Engineer: The target is a creatininase family protein from Pyrodictiaceae.

Target sequence: MPLQIACLQNCPGLLHPLDSIKRKWLLIPIGSFEDREDAPMALDTLIALEVCCRASTKCHAAILWPLGIGYSPKHRYSIELSPSTLRAAITSIVRSAREKIKVKVLLVDGHIGHKDIVWGVAEVEGASYVNVWELLMQEGYESWTKQVEFEKDFTTCLRDGNCDKIDPILDKLANNICNYIRRL

Starting minibinder sequence: MARVVRFLIDRAIDELASMVDGGVLFMTEKEAKMFINMAEEVLEEVKKLGDEEKTKKFEEIIEKLKEVLKNEDAEAIEKVLDELAEFRDSLE

Predicted complex (target, then binder):
Amino acid sequence: MPLQIACLQNCPGLLHPLDSIKRKWLLIPIGSFEDREDAPMALDTLIALEVCCRASTKCHAAILWPLGIGYSPKHRYSIELSPSTLRAAITSIVRSAREKIKVKVLLVDGHIGHKDIVWGVAEVEGASYVNVWELLMQEGYESWTKQVEFEKDFTTCLRDGNCDKIDPILDKLANNICNYIRRL
Amino acid sequence: MARVVRFLIDRAIDELASMVDGGVLFMTEKEAKMFINMAEEVLEEVKKLGDEEKTKKFEEIIEKLKEVLKNEDAEAIEKVLDELAEFRDSLE
């Protein structure tokens, strides 16, 4: 069964010109490019992108193409940015989105390893921030063992098309993002 | 079985590394306690591997981690990160 990339075909927020769309929010999926045993590299980026895509459908938000290279210390196989370069890149992206596109920005971080860097930029630049793993903890994935099971179920969905275990939780994460946006 | 433990250690590395930026530790006392509790859960999975030497080694890493987080020693945290990575790589 082919690898499925659901966002590109069913993600209306990803492909739009901005003027005719009354989308007040831009979701920016952020992850890394690092090894995760049997999982595809950049798994965290793919998770963030999928959650954003589902959220864009539910709450009419636009999505930026993901930033899929982050900071990955101590990973045997990675392509990474330094902390200072990552901070500068996200700063420029947020400023451009706010000043040129005139949208509110939500950074959706799929990588725990640089959350303080990304959250720090959000605080300084007036963007909002969510971390997928913290949302998962709110949904009962309160141990690392449970979160590893989520990673395995997501990988099964990507590679085999067997998404029965992962669809409900991905929808819950998307709902959490939409509820967060509505409160702002 | 060893693959599950390697996944969990990767998660621990990511969490700990996220709390150190430029040689400075950004972990609260509450976060440090939660991190230690999660590391103890990983130890239970390490025990299931049935390798007493590996179990002892991981217990030693946890004790070093407790001391390093208590002392807020960012340089020592880098050494613990290296030890976690070496331990992960030592598993089948």
């Amino acid at each position: 069964m082919p690898l499925q990339i659901a966002c590109l075909q069913n993600c209306p927020g990803l492909l739009h010109p901005l003027d005719s769309i009354k989308r007040k929010w831009l979701l920016i999926p952020i992850g890394s490019f690092e090894d995760r045993e049997d999982a595809p590299m950049a798994l965290d980026t793919l998770i963030a992108l999928e959650v954003c895509c589902r959220a864009s459908t539910k709450c009419h938000a636009a999505i930026l193409w993901p930033l899929g290279i982050g900071y990955s210390p101590k990973h045997r196989y990675s392509i990474e940015l330094s902390p200072s370069t990552l901070r500068a890149a996200i700063t420029s992206i947020v400023r451009s989105a706010r000043e040129k596109i005139k949208v509110k920005v939500l950074l959706v971080d799929g990588h725990i390893g640089h959350k303080d860097i990304v959250w720090g930029v959000a605080e300084v630049e007036g963007a909002s921030y969510v971390n997928v793993w913290e949302l998962l903890m709110q949904e009962g994935y309160e141990s690392w063992t449970k979160q590893v099971e989520f990673e395995k179920d997501f990988t099964t969905c990507l590679r085999d098309g067997n998404c029965d275990k992962i669809d409900p939780i991905l929808d819950k994460l998307a709902n959490n993002i939409c509820n967060y946006i509505r409160r702002l | 079985m060893a693959r599950v433990v390697r996944f969990l250690i990767d998660r621990a590395i990511d969490e700990l590394a996220s709390m150190v930026d430029g040689g400075v530790l950004f972990m609260t006392e509450k976060e440090a306690k939660m991190f230690i509790n999660m590391a103890e859960e990983v130890l239970e999975e390490v025990k299931k591997l049935g390798d007493e030497e590996k179990t002892k080694k991981f217990e030693e890493i946890i004790e070093k981690l407790k001391e390093v987080l208590k002392n807020e020693d960012a340089e020592a945290i880098e050494k613990v990160l290296d030890e976690l990575a070496e331990f992960r790589d030592s598993l089948e």

All structures and binding effects here come from computation, with none measured.

In the first trial, the binder's loop residue Phe26, which grazes the target's Asp116, becomes tyrosine. Is Phe26Tyr predicted to strengthen or weaken binding?

Analyst: Neither; predicted binding stays about the same. Tyrosine also only grazes Asp116, so its hydroxyl seems to add little.

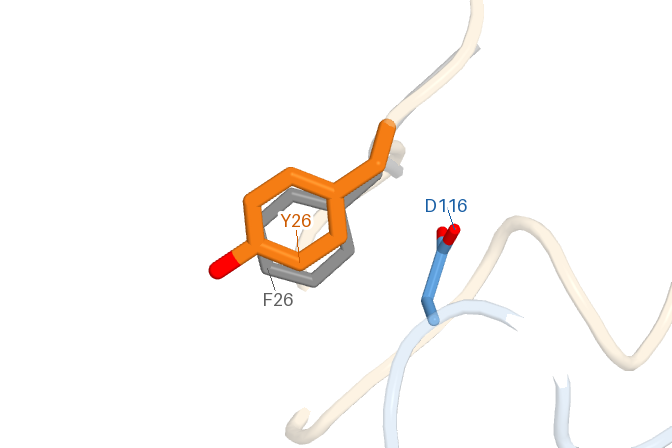
Phe26Tyr beside Asp116, with the old side chain gray, the new one orange and target residues blue. These views use one predicted model apiece and draw its polar contacts as dashes; only those that persist from model to model count as bonds in the text.

Engineer: Phe7, on the binder's first helix, rests against the target's Arg36, Glu37, Val148 and Lys152. Nearby Asp10 faces the like-charged target Glu37, and Leu81, on the binder's fourth helix, touches target Lys74. Would Phe7Tyr, Asp10Trp and Leu81Asp change binding?

Analyst: Yes, it is predicted to be weaker. The variant has no reliable placement, so contacts cannot show which swap is responsible.

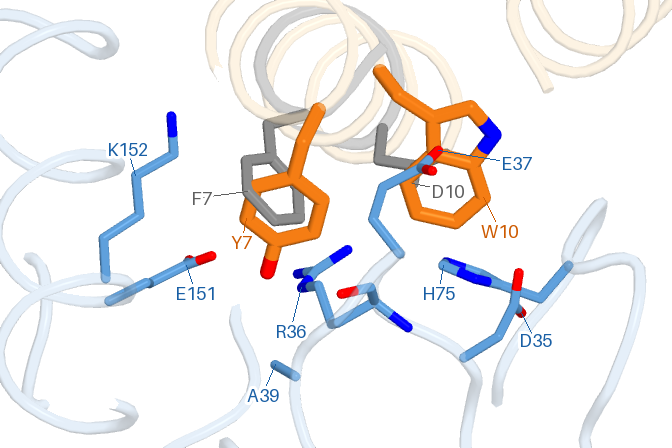
Phe7Tyr and Asp10Trp laid onto the earlier pose, near target Arg36, Glu37, His75 and Lys152.

Engineer: Glu41, on the binder's second helix, brushes the target's Ser143. Identify the impact of Glu41Arg.

Analyst: Predicted binding strength is essentially unaffected. Arginine finds no lasting partner, and the binder shifts, gaining contact with target Val148 and losing some with Arg36 and Glu37.

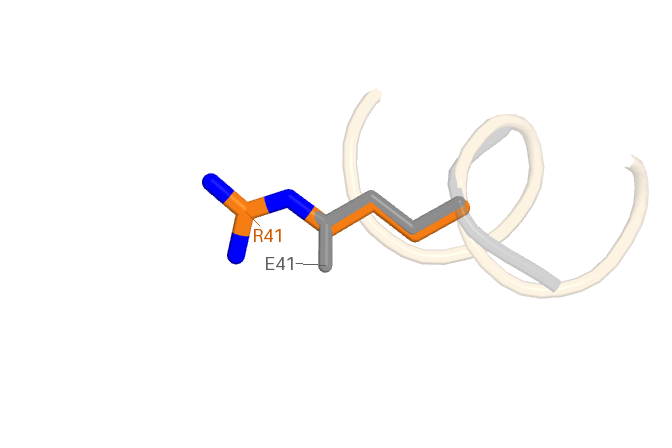
Glu41Arg, with the old binder laid onto the new pose and no target residue close enough to draw.

Engineer: Back to binder Phe26, at the edge of target Asp116. Up, down or flat: binding after Phe26Asp?

Analyst: Flat, as predicted. Two negative charges now sit close together, but this fringe position apparently tolerates that.

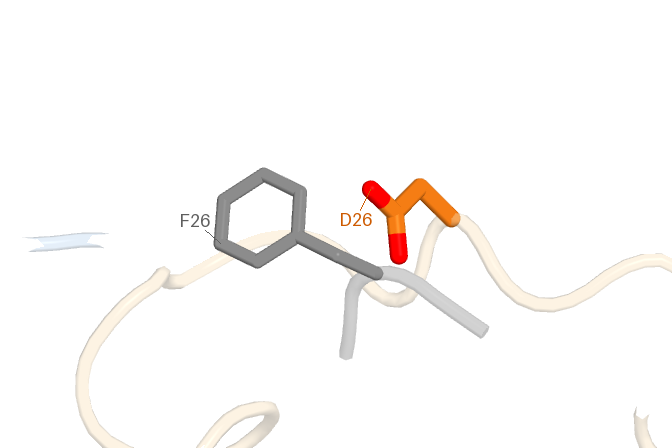
Phe26Asp, with the old binder laid onto the new pose and no target residue near enough to show.

Engineer: Arg11, on the binder's first helix, lies against the target's Trp133 and Trp144 and hydrogen-bonds to Gln147. Does Arg11Met strengthen or weaken binding?

Analyst: Neither, in the prediction. Methionine loses the hydrogen bond but touches target Ile112, Trp144 and Gln147, suggesting that nonpolar contact can stand in for the charged group.

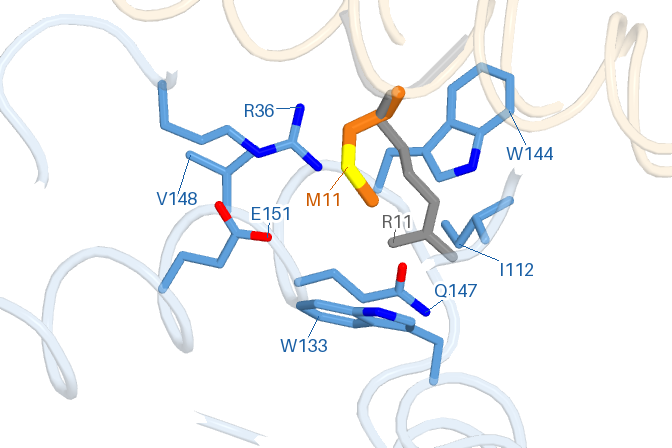
Arg11Met among target Ile112, Trp133, Trp144 and Gln147.

Engineer: On the binder's second helix, Phe35 leans on the target's Trp144 and Ala39 just reaches it. Would Phe35Tyr with Ala39Val bind any differently?

Analyst: No, the predicted binding is much the same. Valine settles against Trp144 while tyrosine eases away, perhaps an even trade.

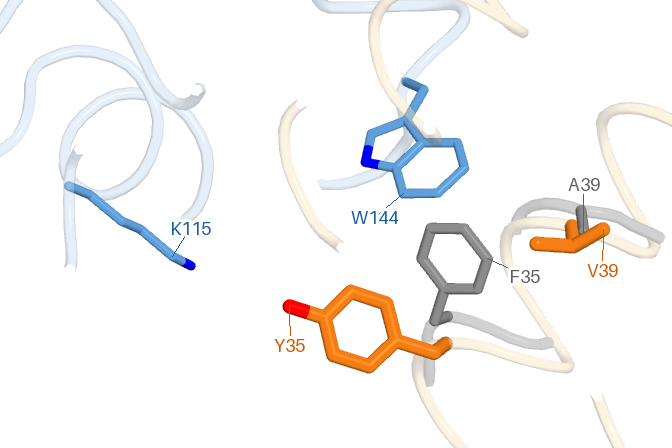
Phe35Tyr and Ala39Val near target Lys115 and Trp144.

Engineer: Binder Phe7 touches the target's Arg36, Glu37, Val148 and Lys152; Leu8 covers its Trp144, Thr145 and Val148; Ala39 skims its Trp144. Identify the impact of Phe7Trp, Leu8Phe and Ala39Gln.

Analyst: Modelled binding strength hardly changes. Tryptophan adds a hydrogen bond to target Glu151, phenylalanine keeps leucine's partners, and glutamine meets Trp144. The larger residues fit, but the extra contact brings no evident benefit.

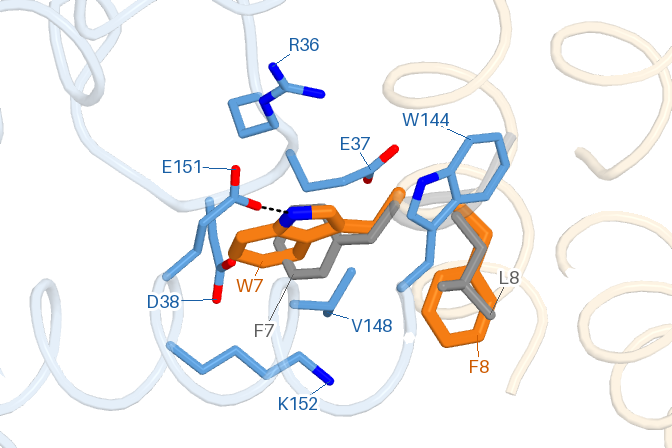
Phe7Trp and Leu8Phe near target Arg36, Glu37, Trp144, Val148 and Glu151.

Engineer: Arg6, on the binder's first helix, forms a salt bridge with the target's Glu37. Up, down or flat after Arg6Gly?

Analyst: The prediction is flat, although the bridge disappears. Binder Asp10 also leaves the like-charged Glu37, which may offset the loss.

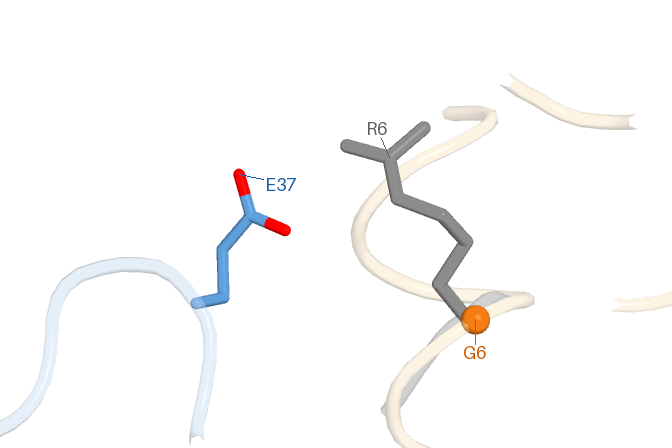
Arg6Gly beside target Glu37.

Engineer: Again take binder Phe26, lightly touching target Asp116. Is Phe26Met expected to strengthen or weaken binding?

Analyst: Neither; expected binding holds steady. Methionine makes the same glancing contact. With aromatic, acidic and flexible side chains all alike, this position probably contributes little.

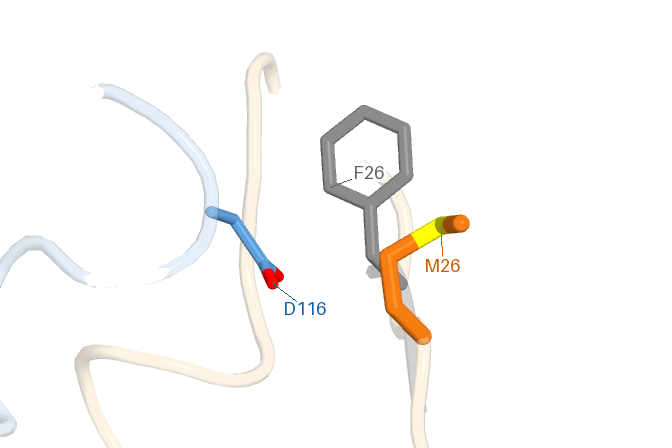
Phe26Met beside target Asp116.

Engineer: Binder Asp10 sits near the target's acidic Glu37, and Arg11 contacts its Trp133, Trp144 and Gln147. Would Asp10Asn with Arg11Met bind any differently?

Analyst: No, essentially no differently in the model. Asparagine removes the like-charge pairing and touches target His75, while methionine rests on Trp144 and Gln147. Since Arg11Met alone is also neutral, that repulsion seems to cost little.

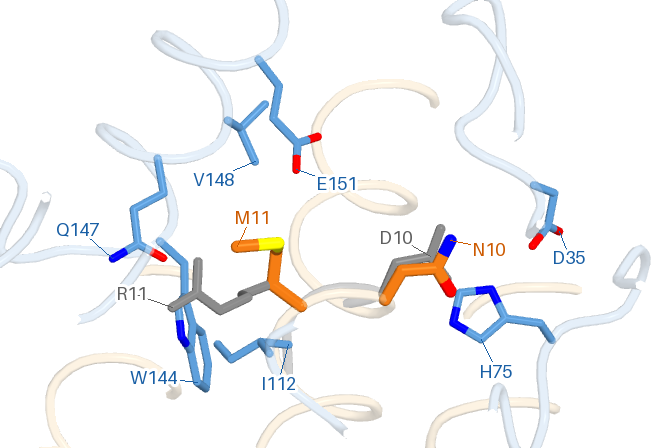
Asp10Asn and Arg11Met near target His75, Trp144 and Gln147.

Engineer: On the binder's first helix, Ile9 has no regular target partner, Arg11 meets the target's Trp133, Trp144 and Gln147, and Glu15 lies against its Ile112 and Trp144. Identify the impact of Ile9Phe, Arg11Phe and Glu15Met.

Analyst: Predicted binding strength decreases. The binder's position becomes uncertain, leaving no dependable contacts to explain the drop.

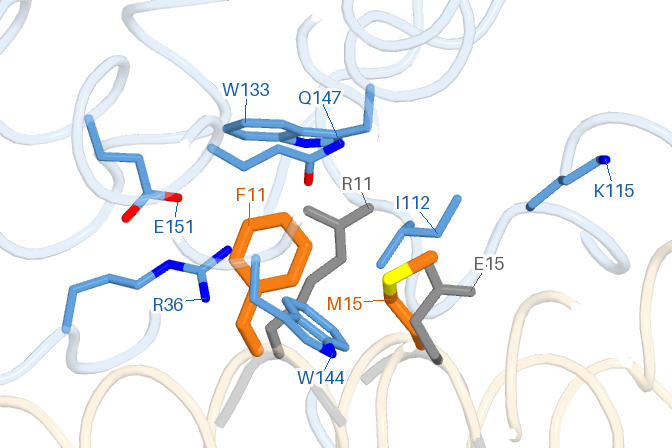
Arg11Phe and Glu15Met near target Ile112, Trp133, Trp144 and Gln147.

Engineer: Glu78, on the binder's fourth helix, makes a salt bridge with the target's Lys74. Up, down or flat after Glu78Ala?

Analyst: Predicted flat. Alanine loses the bridge, but binder Asp82 also pairs with Lys74 and may suffice. Binder Ser18 gains hydrogen bonds to the target backbone at Lys115 and Asp116, which could also compensate.

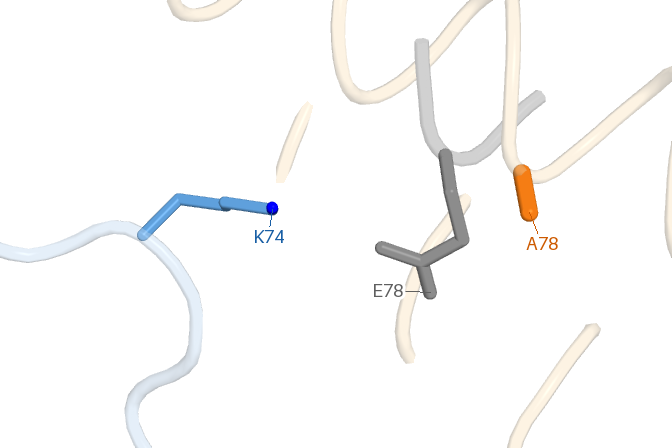
Glu78Ala beside target Lys74.

Engineer: Binder Asp14 pairs with the target's Arg36, hydrogen-bonds to its His75, touches its Ile112 and sits near its acidic Glu34. Binder Arg11 and Glu15 both touch target Trp144. Do Arg11Phe, Asp14His and Glu15Phe strengthen or weaken binding?

Analyst: They are predicted to weaken it, and no trustworthy pose emerges. This set shares Arg11Phe and the loss of Glu15 with the earlier Ile9Phe combination, but neither trial isolates a cause.

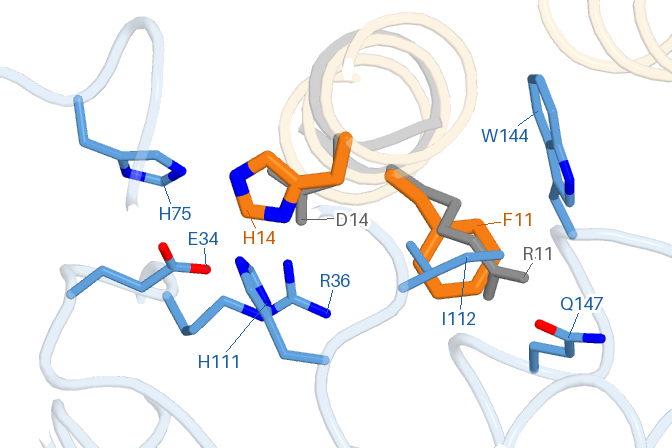
Asp14His and Arg11Phe near target Glu34, Arg36, His75, Ile112 and Trp144.

Engineer: The parent sequence is still the starting one, with Phe7 against the target's Arg36, Glu37, Val148 and Lys152. Would Phe7Met alone bind any differently?

Analyst: Yes, far more strongly in the prediction, and it becomes the parent sequence. Methionine touches target Arg36, Glu37, Val148 and Glu151, and its backbone hydrogen-bonds to Arg36. Binder Asp10 also gains a salt bridge with Arg36. A slim, flexible side chain plausibly lets the helix seat against this loop better than a rigid ring does.

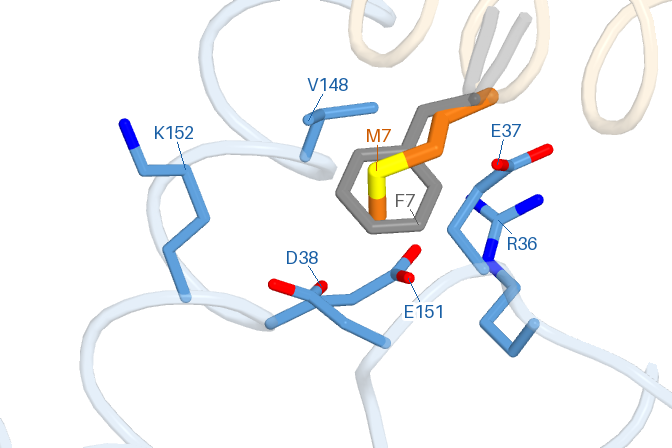
Phe7Met among target Arg36, Glu37, Val148 and Glu151.

Engineer: Now Arg3, on the binder's first helix, bridges to the target's Asp38, Leu8 covers its Trp144, Thr145 and Val148, and Asp10 pairs with its Arg36. Identify the impact of Arg3Phe, Leu8Val and Asp10Leu.

Analyst: Predicted binding strength falls sharply, so the parent sequence stays. No pose is dependable. Removing charged partners while shrinking a nonpolar contact could explain it, but the swaps cannot be separated.

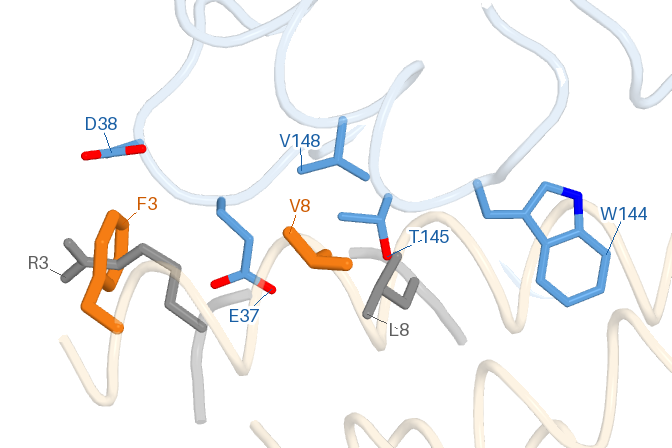
Leu8Val and Arg3Phe laid onto the earlier pose, near target Glu37, Asp38, Trp144 and Val148.

Engineer: Further along that helix, binder Ser18 touches the target's Ile112, and Asp21 skims its Tyr71, Pro83, Asp116 and Ile117. Up, down or flat after Ser18Arg with Asp21Gly?

Analyst: Up, by prediction, and both swaps join the parent sequence. Arginine extends along target Gly113, Lys115 and Asp116 and forms a salt bridge with Glu134, despite Lys115's like charge. Glycine removes an acid near Asp116. Either the wider coverage or the lost charge could be helping.

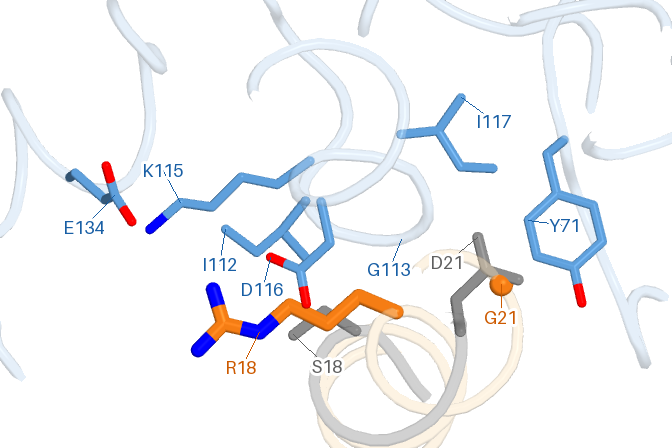
Ser18Arg and Asp21Gly near target Tyr71, Gly113, Lys115, Asp116 and Glu134.

Engineer: Binder Arg6 pairs with the target's Glu37, and Arg18 runs along that loop and pairs with target Glu134. Do Arg6Gln and Arg18Asn strengthen or weaken binding?

Analyst: Neither; predicted binding is about level, and the parent sequence keeps both arginines. Glutamine still touches Glu37, while asparagine hydrogen-bonds to target Asp116 and the loop's backbone. Those bonds may make up for the lost salt bridges.

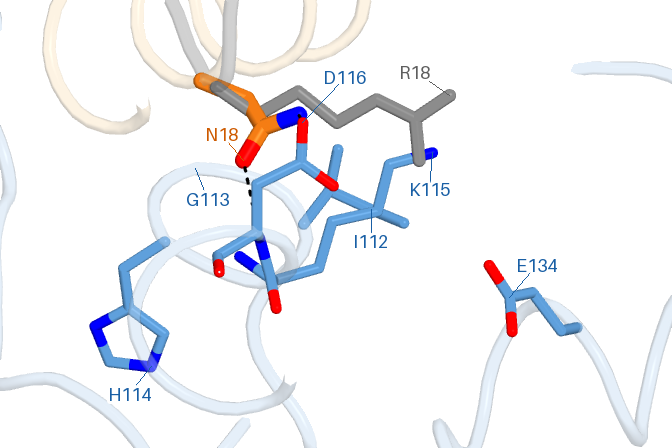
Arg18Asn near target Gly113, Lys115, Asp116 and Glu134.

Engineer: Binder Arg11 now touches the target's Trp133, Trp144, Gln147 and Val148 and pairs with its Glu151, close to its positive Arg36. Binder Ile13 touches target Lys74, and Asp14 hydrogen-bonds to target His75 beside the acidic Glu34. Would Arg11Phe, Ile13Val and Asp14Lys bind any differently?

Analyst: Yes, the prediction is stronger binding, and all three enter the parent sequence. Phenylalanine nestles among target Ile112, Trp133, Trp144, Gln147 and Val148, and valine keeps the Lys74 contact. Lysine turns the repulsion with Glu34 into a salt bridge, keeps the His75 bond and lies along His111, Ile112 and Gly113, though near Arg36. Better charge matching and nonpolar fit are plausible reasons, but no swap earns sole credit. Arg11Phe also appears in weaker variants, so its surroundings probably matter.

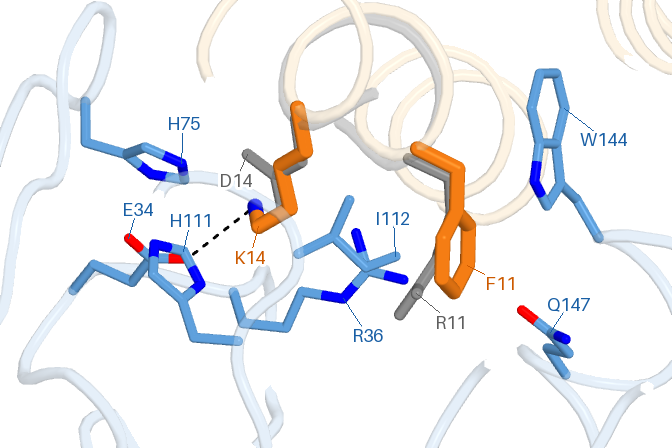
Arg11Phe and Asp14Lys near target Glu34, Arg36, His75, Ile112 and Trp144.

Engineer: Which design is best overall?

Analyst: This last one, carrying Phe7Met, Arg11Phe, Ile13Val, Asp14Lys, Ser18Arg and Asp21Gly. It is predicted to bind far better than the start, with a confidently modelled interface.

Final sequence: MARVVRMLIDFAVKELARMVGGGVLFMTEKEAKMFINMAEEVLEEVKKLGDEEKTKKFEEIIEKLKEVLKNEDAEAIEKVLDELAEFRDSLE

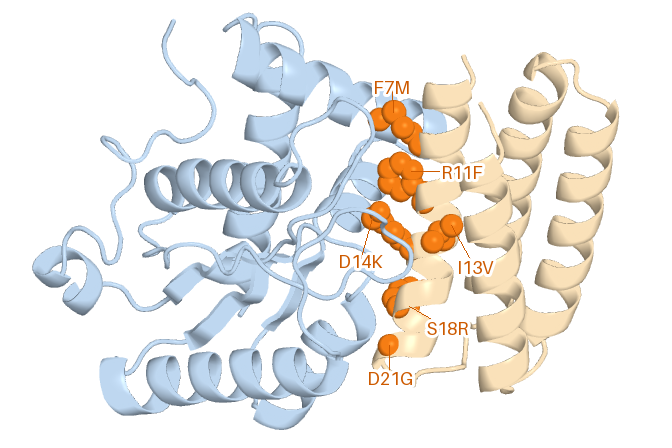
The final complex, with the target pale blue, the binder pale orange and side chains that differ from the start as orange spheres.

Engineer: What does this target want from a binder?

Analyst: The predictions favor an interface carried mainly by the binder's first helix. The clearest preference is flexible methionine at position 7, against the target's Arg36, Glu37 and Val148. The target's nonpolar patch around Trp144 suits binder Leu8, Phe11 and Ala12, backed by Phe35, Met38 and Val42 from the second helix.

Around that patch, they favor lysine at binder position 14 facing target Glu34, and arginine or asparagine at 18 along the target's Gly113 to Asp116 loop, with glycine at 21. These preferences come from combined swaps. The best design also keeps binder Arg3, Asp10 and Asp82 paired with target Asp38, Arg36 and Lys74, respectively.

Binder positions 6, 26, 41 and 78 look tolerant and offer little predicted gain. The predictions argue against a ring at position 7, and against sets of swaps that put large hydrophobic residues at 10 or 15, although those positions are never changed alone.